Binding a DUF4325 domain-containing protein with a nanobody

A helical methionine, set among acidic and basic side chains, marks the site considered here on a DUF4325 domain-containing protein. Every structure and binding effect described is computed, not measured.

Target sequence: MSNKVICIAKNYSDTPAGRYYSDGSFSGERFREEFLYPALKDNEHVEINLDGTLGLGSSFLEEAFGGLIREKGMCLDDIKMKLEIISQRAVYKNRIWEYLEEAQLEKDR

Starting nanobody: QLQLVESGGGLVQAGGSMRLSCAASRNIADDIVGWHRQAPGKQRELVAKIFKDMPLYADSVKGRFTISRDNTKNTVYLQMNSLKVEDTAVYYCAAVDFAERKYYWGQGTQVTVSS

Predicted complex (target, then binder):
Amino acid sequence: MSNKVICIAKNYSDTPAGRYYSDGSFSGERFREEFLYPALKDNEHVEINLDGTLGLGSSFLEEAFGGLIREKGMCLDDIKMKLEIISQRAVYKNRIWEYLEEAQLEKDR
Amino acid sequence: QLQLVESGGGLVQAGGSMRLSCAASRNIADDIVGWHRQAPGKQRELVAKIFKDMPLYADSVKGRFTISRDNTKNTVYLQMNSLKVEDTAVYYCAAVDFAERKYYWGQGTQVTVSS
Repeated sequence: MSNKVICIAKNYSDTPAGRYYSDGSFSGERFREEFLYPALKDNEHVEINLDGTLGLGSSFLEEAFGGLIREKGMCLDDIKMKLEIISQRAVYKNRIWEYLEEAQLEKDR
Repeated sequence: QLQLVESGGGLVQAGGSMRLSCAASRNIADDIVGWHRQAPGKQRELVAKIFKDMPLYADSVKGRFTISRDNTKNTVYLQMNSLKVEDTAVYYCAAVDFAERKYYWGQGTQVTVSS
């Protein structure tokens, strides 16, 4: 089983913010396109560690994770199988899964 | 609440086959269910997992082990063929409940492969 671990604070930014490339250097769109989606495409399992960031905004999280379904065409069942979220703050983990579920519902409409 | 009960372990000669079962206390069609193992002095490691019709296997067991499930019995199986001495371990059933975002573990079943 191939596995990839990405620590957002260490491998990307401890202050990720914004939704799109136009919002800054460490946006949700950039994280998805340059780190998250390539990892999911190239590996059987991906762990994303959220610890060490100074905060994670809804625009960042929704664009990075919800965009896997909305923009990249992945389905929720594949993401459930491949993606693990590591966080000491359960609220971020719960929001990510809520965004993914919402994106899948929109796709199925 | 989800309870998992493993069965089917025991002693088998190298090259032999064995089938493990994991019975769940409720419907598990929407859960990830899998098998981990722990050999003496080693860390627990993933062996195989299944979600719906999507299995995933550790490299050390690919081609020898098959995970499957019977949703009418709320049961997940691990068919282990071509067993090796290094497959000797306690095998644990585990499930991920996405609605509760919780992991559940069985008590384990011993598999011993003799040369």

Numbering runs sequentially along each chain, with no antibody scheme. That methionine is target Met81. Initially, the nanobody's CDR2 loop covers it and nearby Asp77 and Lys80, CDR3 reaches target Asn94 and Trp97, and the framework meets target Met1 and Glu44. Each candidate is built from and compared with the reference, the best design so far.

1. When p.Arg101Asn is modeled, the complex is destabilized. Arg101 in CDR3 rests against target Asn94, whereas the variant cannot be placed reliably, so the cause is uncertain. The starting design remains the reference.

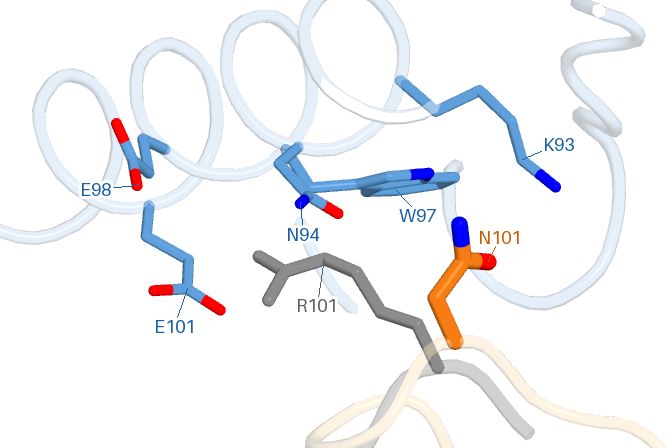
The p.Arg101Asn swap, old side chain gray and new orange, with target Lys93, Asn94, Trp97, Glu98 and Glu101 in blue. Throughout, dashed lines are the polar contacts of just the one model drawn; the text goes by what most predictions agree on, which may be fewer bonds.

2. With p.Tyr57His, predicted binding holds about steady. Tyr57 in CDR2 only grazes target Met1, and histidine makes no lasting contact, so there seems little to lose. Tyrosine stays.

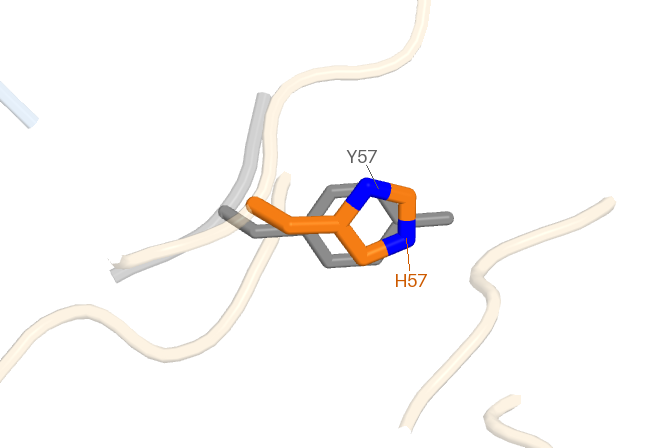
The p.Tyr57His swap, with no target residue near enough to draw.

3. For the p.Ile32Leu and p.Tyr103Lys variant, binding is expected to improve. CDR1 residue 32 brushes target Lys80 and Met81 either way. In CDR3, Tyr103 hardly reaches target Glu84, but Lys103 forms a salt bridge with it. Binder Lys49 also gains a hydrogen bond to target His45, while Phe51 loses contact with target Met81. The charge pair is a plausible cause, though neither swap is isolated. Both enter the reference.

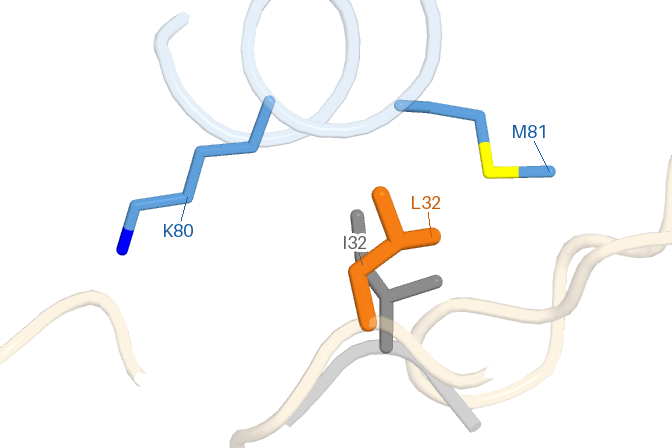
The p.Ile32Leu swap beside target Lys80 and Met81.

4. The p.Phe51Val variant's predicted affinity falls sharply. Phe51 in CDR2 lies against target Asp77 and Lys80; with valine, no dependable binding arrangement emerges. A short, branched side chain probably cannot span the same helical surface. The reference stands.

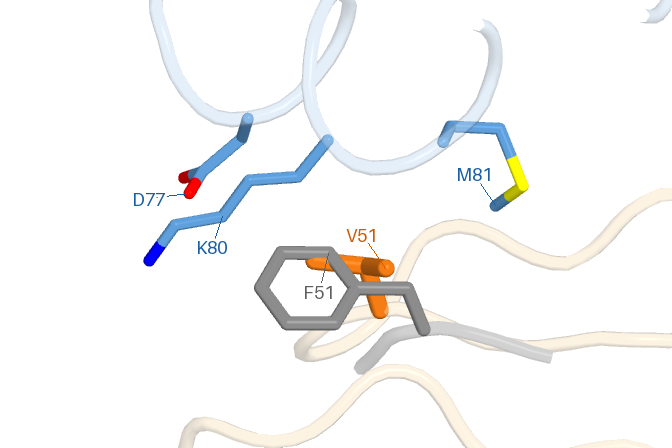
The p.Phe51Val swap with target Asp77, Lys80 and Met81.

5. The model suggests that p.Lys49Ser with p.Tyr57Ile leaves affinity far lower. Lys49 in CDR2 lies along target Met81 and hydrogen-bonds to its backbone and to His45, while Tyr57 skims target Met1 and Glu44. The variant's placement is uncertain. Losing lysine's reach is the likelier cause, but the swaps are not separated. Neither is kept.

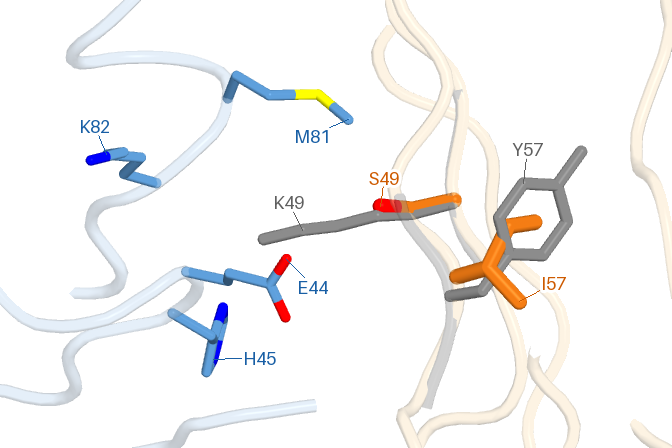
The p.Lys49Ser and p.Tyr57Ile variant laid onto the earlier design's pose, with target Glu44, His45, Met81 and Lys82.

6. When p.Phe51Tyr is modeled, the complex is essentially unaffected. The ring still meets target Asp77 and Lys80, and tyrosine adds a hydrogen bond to Asp77. That bond may merely repay the cost of taking polar groups out of water. Phe51 stays.

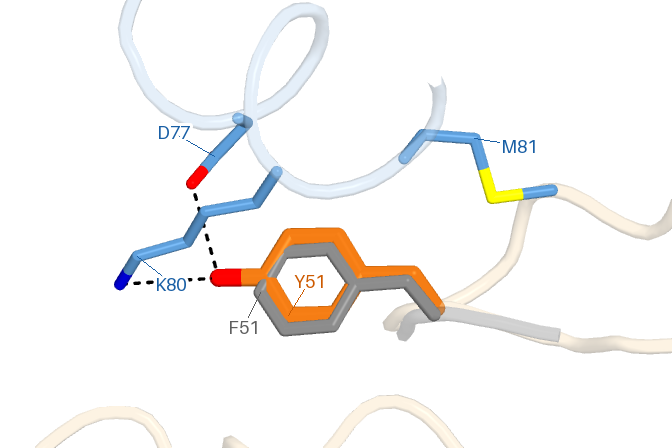
The p.Phe51Tyr swap with target Asp77, Lys80 and Met81.

7. With p.Pro55Ile, predicted binding improves. Both side chains at this CDR2 position only graze target Met81, so direct contact does not explain the gain. However, binder Leu32 and Phe51 now settle against Met81, suggesting that replacing a rigid proline lets the loop adjust. This becomes the reference.

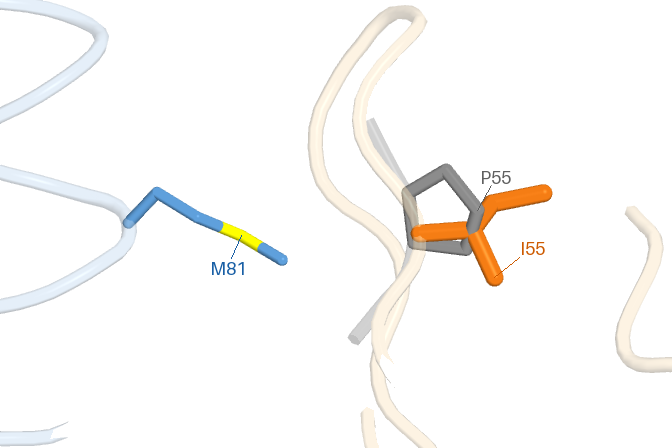
The p.Pro55Ile swap beside target Met81.

8. For the p.Phe98Gln variant, computed binding deteriorates greatly. Phe98 in CDR3 presses against target Lys80 and Trp97, whereas glutamine scarcely reaches Lys80. Binder Arg101 also trades its packing against target Asn94 for a backbone hydrogen bond to Lys93. A polar amide appears a poor substitute for a ring against these residues' nonpolar surfaces. Phe98 stays.

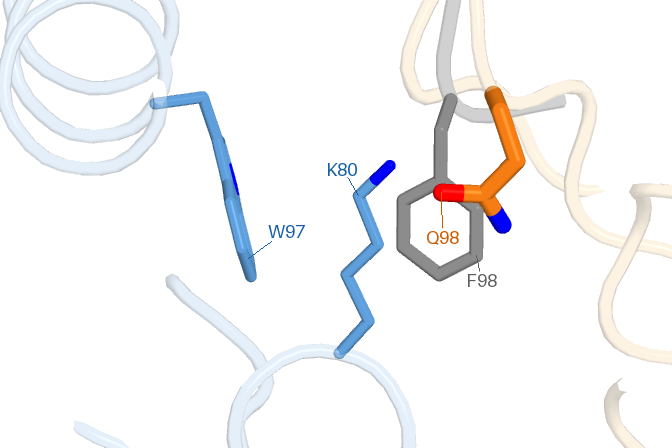
The p.Phe98Gln swap with target Lys80 and Trp97.

9. The p.Lys49Asn and p.Met54Tyr variant's predicted affinity drops steeply. Asn49 still touches target Met81 but lacks lysine's hydrogen bonds to His45 and the Met81 backbone. In CDR2, Tyr54 keeps methionine's contacts with target Asp77 and Met81, adding packing and a hydrogen bond at Asp78. The lost lysine bonds may outweigh these additions, although tyrosine's bulk could also hurt. Both swaps are dropped.

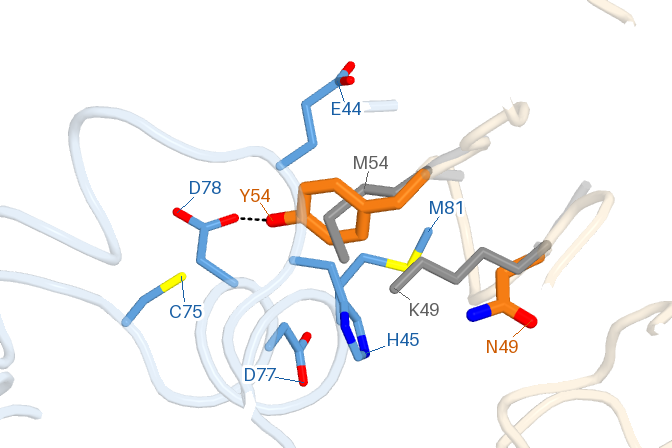
The p.Met54Tyr and p.Lys49Asn swaps with target His45, Asp77, Asp78 and Met81.

10. The model suggests that p.Phe51Met leaves affinity lower than before. Methionine preserves the contacts with target Asp77 and Lys80 but loses Met81. A flexible chain presumably covers this patch less well than a flat ring. The reference is unchanged.

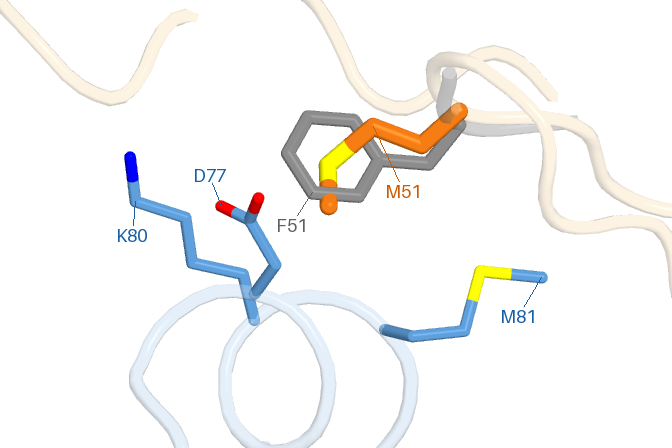
The p.Phe51Met swap with target Asp77, Lys80 and Met81.

11. When p.Phe98Gln and p.Arg101Tyr are modeled together, the complex is destabilized. Residue 98 exchanges packing against target Lys80 and Trp97 for a hydrogen bond to Lys80. Arg101 contacts target Asn94 and Trp97 and pairs with Glu101. Tyr101 instead lies against target Lys80, Trp97 and Glu101, hydrogen-bonding to Lys80, Glu101 and, through its backbone, Lys93. The loss is smaller than with p.Phe98Gln alone, so the new ring may partly replace the missing one. Neither swap is kept.

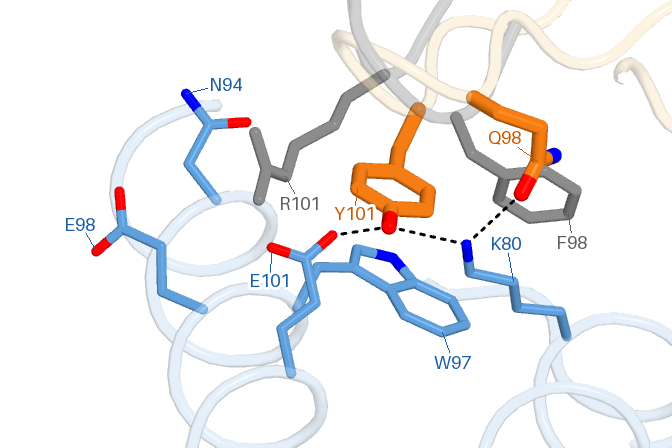
The p.Arg101Tyr and p.Phe98Gln swaps with target Lys80, Asn94, Trp97 and Glu101.

12. With p.Leu32Ile and p.Phe51Gly, predicted binding weakens severely. In the reference, both residues meet target Met81, and Phe51 also covers Asp77 and Lys80. The variant finds no reliable placement. Ring removal is the main suspect, since the starting design accommodates Ile32, but neither swap is tested alone. The reference stands.

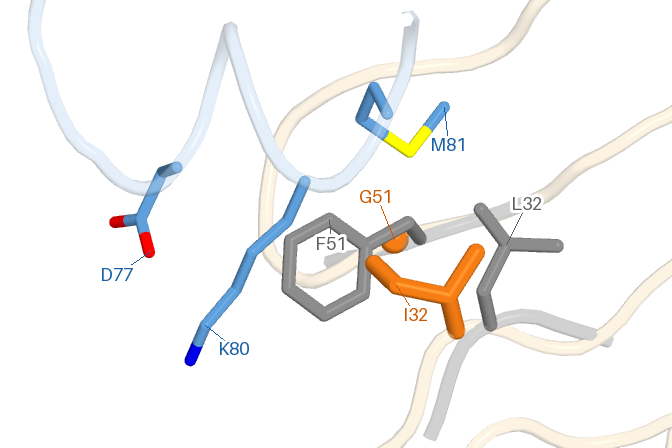
The p.Phe51Gly and p.Leu32Ile swaps with target Asp77, Lys80 and Met81.

13. For the p.Leu32Lys variant, binding is predicted to improve. Lysine retains leucine's packing against target Met81, adding hydrogen bonds to the Lys80 and Leu83 backbone and a salt bridge to Glu84. Framework Leu46 also gains contact with target His45. Lysine seems to suit this helix end because its hydrocarbon stem covers methionine while its charged tip reaches carbonyls and a carboxylate. Lys32 is carried forward.

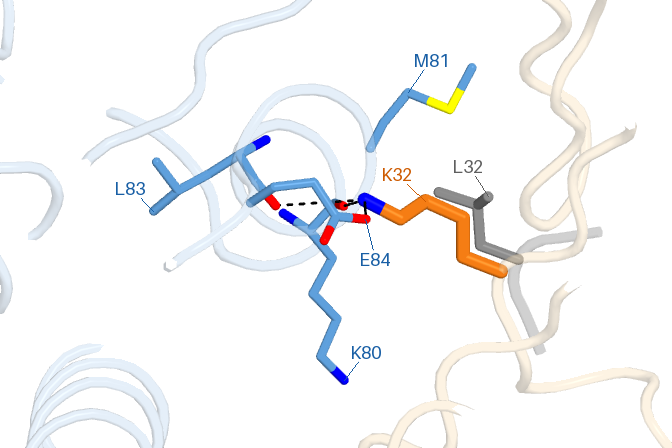
The p.Leu32Lys swap with target Lys80, Met81, Leu83 and Glu84.

14. The p.Arg101Asn variant's computed affinity is roughly maintained. Arginine now contacts target Asn94, Trp97 and Glu98 and pairs with Glu101. Asparagine keeps Trp97 and hydrogen-bonds to Asn94. Binder Lys49 gains a bond to the target Glu44 backbone, while Leu46 leaves target His45. The same swap hurts in candidate 1, so the intervening changes may make arginine more dispensable. Arg101 stays.

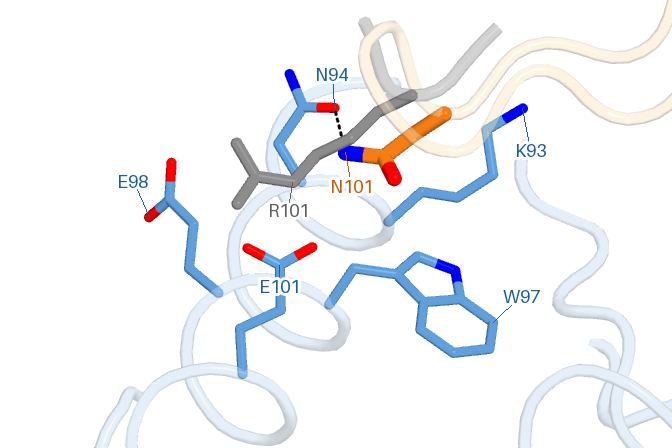
The p.Arg101Asn swap with target Asn94, Trp97, Glu98 and Glu101.

15. The model suggests that p.Phe51Tyr with p.Leu56Ala leaves affinity higher. Tyr51 keeps the ring's contacts with target Asp77, Lys80 and Met81 and hydrogen-bonds to Asp77. In CDR2, Ala56 retains leucine's contact with target Met1 but releases Glu44. Binder Lys49 now bonds to the Glu44 backbone, and Tyr57 forms a backbone-to-backbone hydrogen bond with target Met1. Tyrosine alone is neutral in candidate 6, hinting that alanine permits a closer fit, but the background differs and credit stays unassigned. Both swaps are kept.

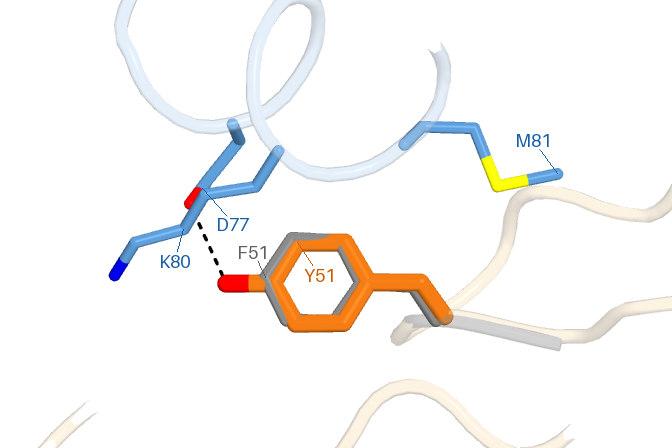
The p.Phe51Tyr swap with target Asp77, Lys80 and Met81.

16. When p.Lys49Gly and p.Tyr51Phe are modeled, the complex is strongly destabilized. Gly49 hardly meets target Met81 and lacks lysine's hydrogen bonds to Glu44, His45 and Met81. Phe51 keeps the ring packing but loses the bond to target Asp77. Binder Lys32 also loses its Met81 backbone bond and Glu84 salt bridge, and packing against target Met1 shifts from binder Ala56 to Asp59. Given candidate 6, removing lysine is the likelier cause. Neither swap is kept.

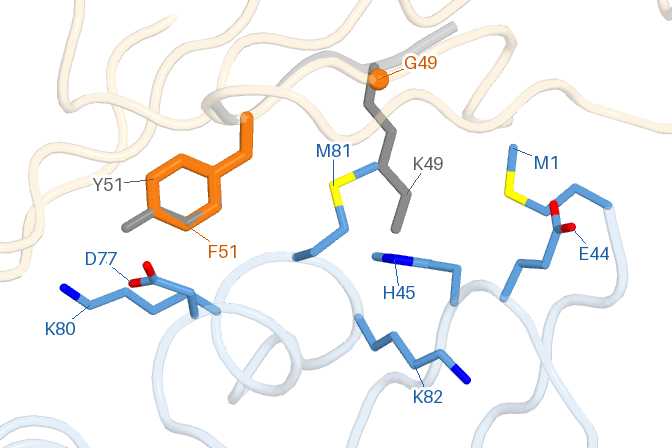
The p.Tyr51Phe and p.Lys49Gly swaps with target Glu44, His45, Asp77, Lys80 and Met81.

17. With p.Phe98Lys, predicted binding weakens. Ring packing against target Lys80 and Trp97 gives way to a hydrogen bond from the binder backbone to Lys80. Binder Glu100 moves against both residues, but Arg101 loses target Trp97 and Glu101, and Lys32 loses its bond to the target Met81 backbone. As with glutamine, polar contacts apparently cannot replace the ring. The reference stands.

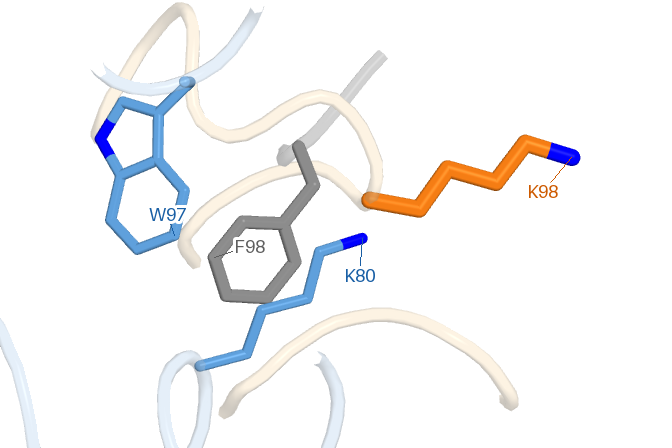
The p.Phe98Lys swap with target Lys80 and Trp97.

Candidate 15 ranks highest, with far better predicted binding than the start. It carries p.Ile32Lys, p.Phe51Tyr, p.Pro55Ile, p.Leu56Ala and p.Tyr103Lys, and its interface is modeled with confidence.

Final nanobody: QLQLVESGGGLVQAGGSMRLSCAASRNIADDKVGWHRQAPGKQRELVAKIYKDMIAYADSVKGRFTISRDNTKNTVYLQMNSLKVEDTAVYYCAAVDFAERKKYWGQGTQVTVSS

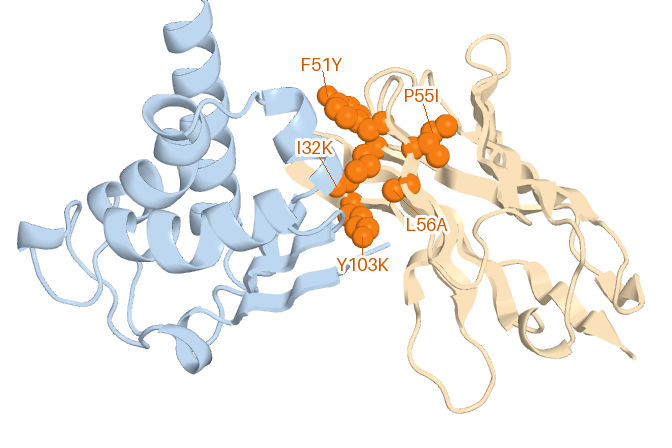
The final complex, target pale blue and binder pale orange, with side chains that differ from the start as orange spheres.

The predictions favor a binder that surrounds target Met81 with packing and offers positive charge nearby. They favor an aromatic ring at binder position 51, over target Asp77, Lys80 and Met81, and phenylalanine at 98, against target Lys80 and Trp97. Lysine suits position 32, where it reaches the target backbone and Glu84. Binder Lys49 and Lys103 also appear useful, though that evidence comes from paired swaps.

At the margins, the predictions prefer isoleucine to proline at 55, accommodate alanine at 56 and histidine at 57, and tolerate asparagine at 101 only in the later background. They argue against shortening Lys49, putting a small or nonaromatic side chain at 51, or replacing the ring at 98 with a polar or charged one.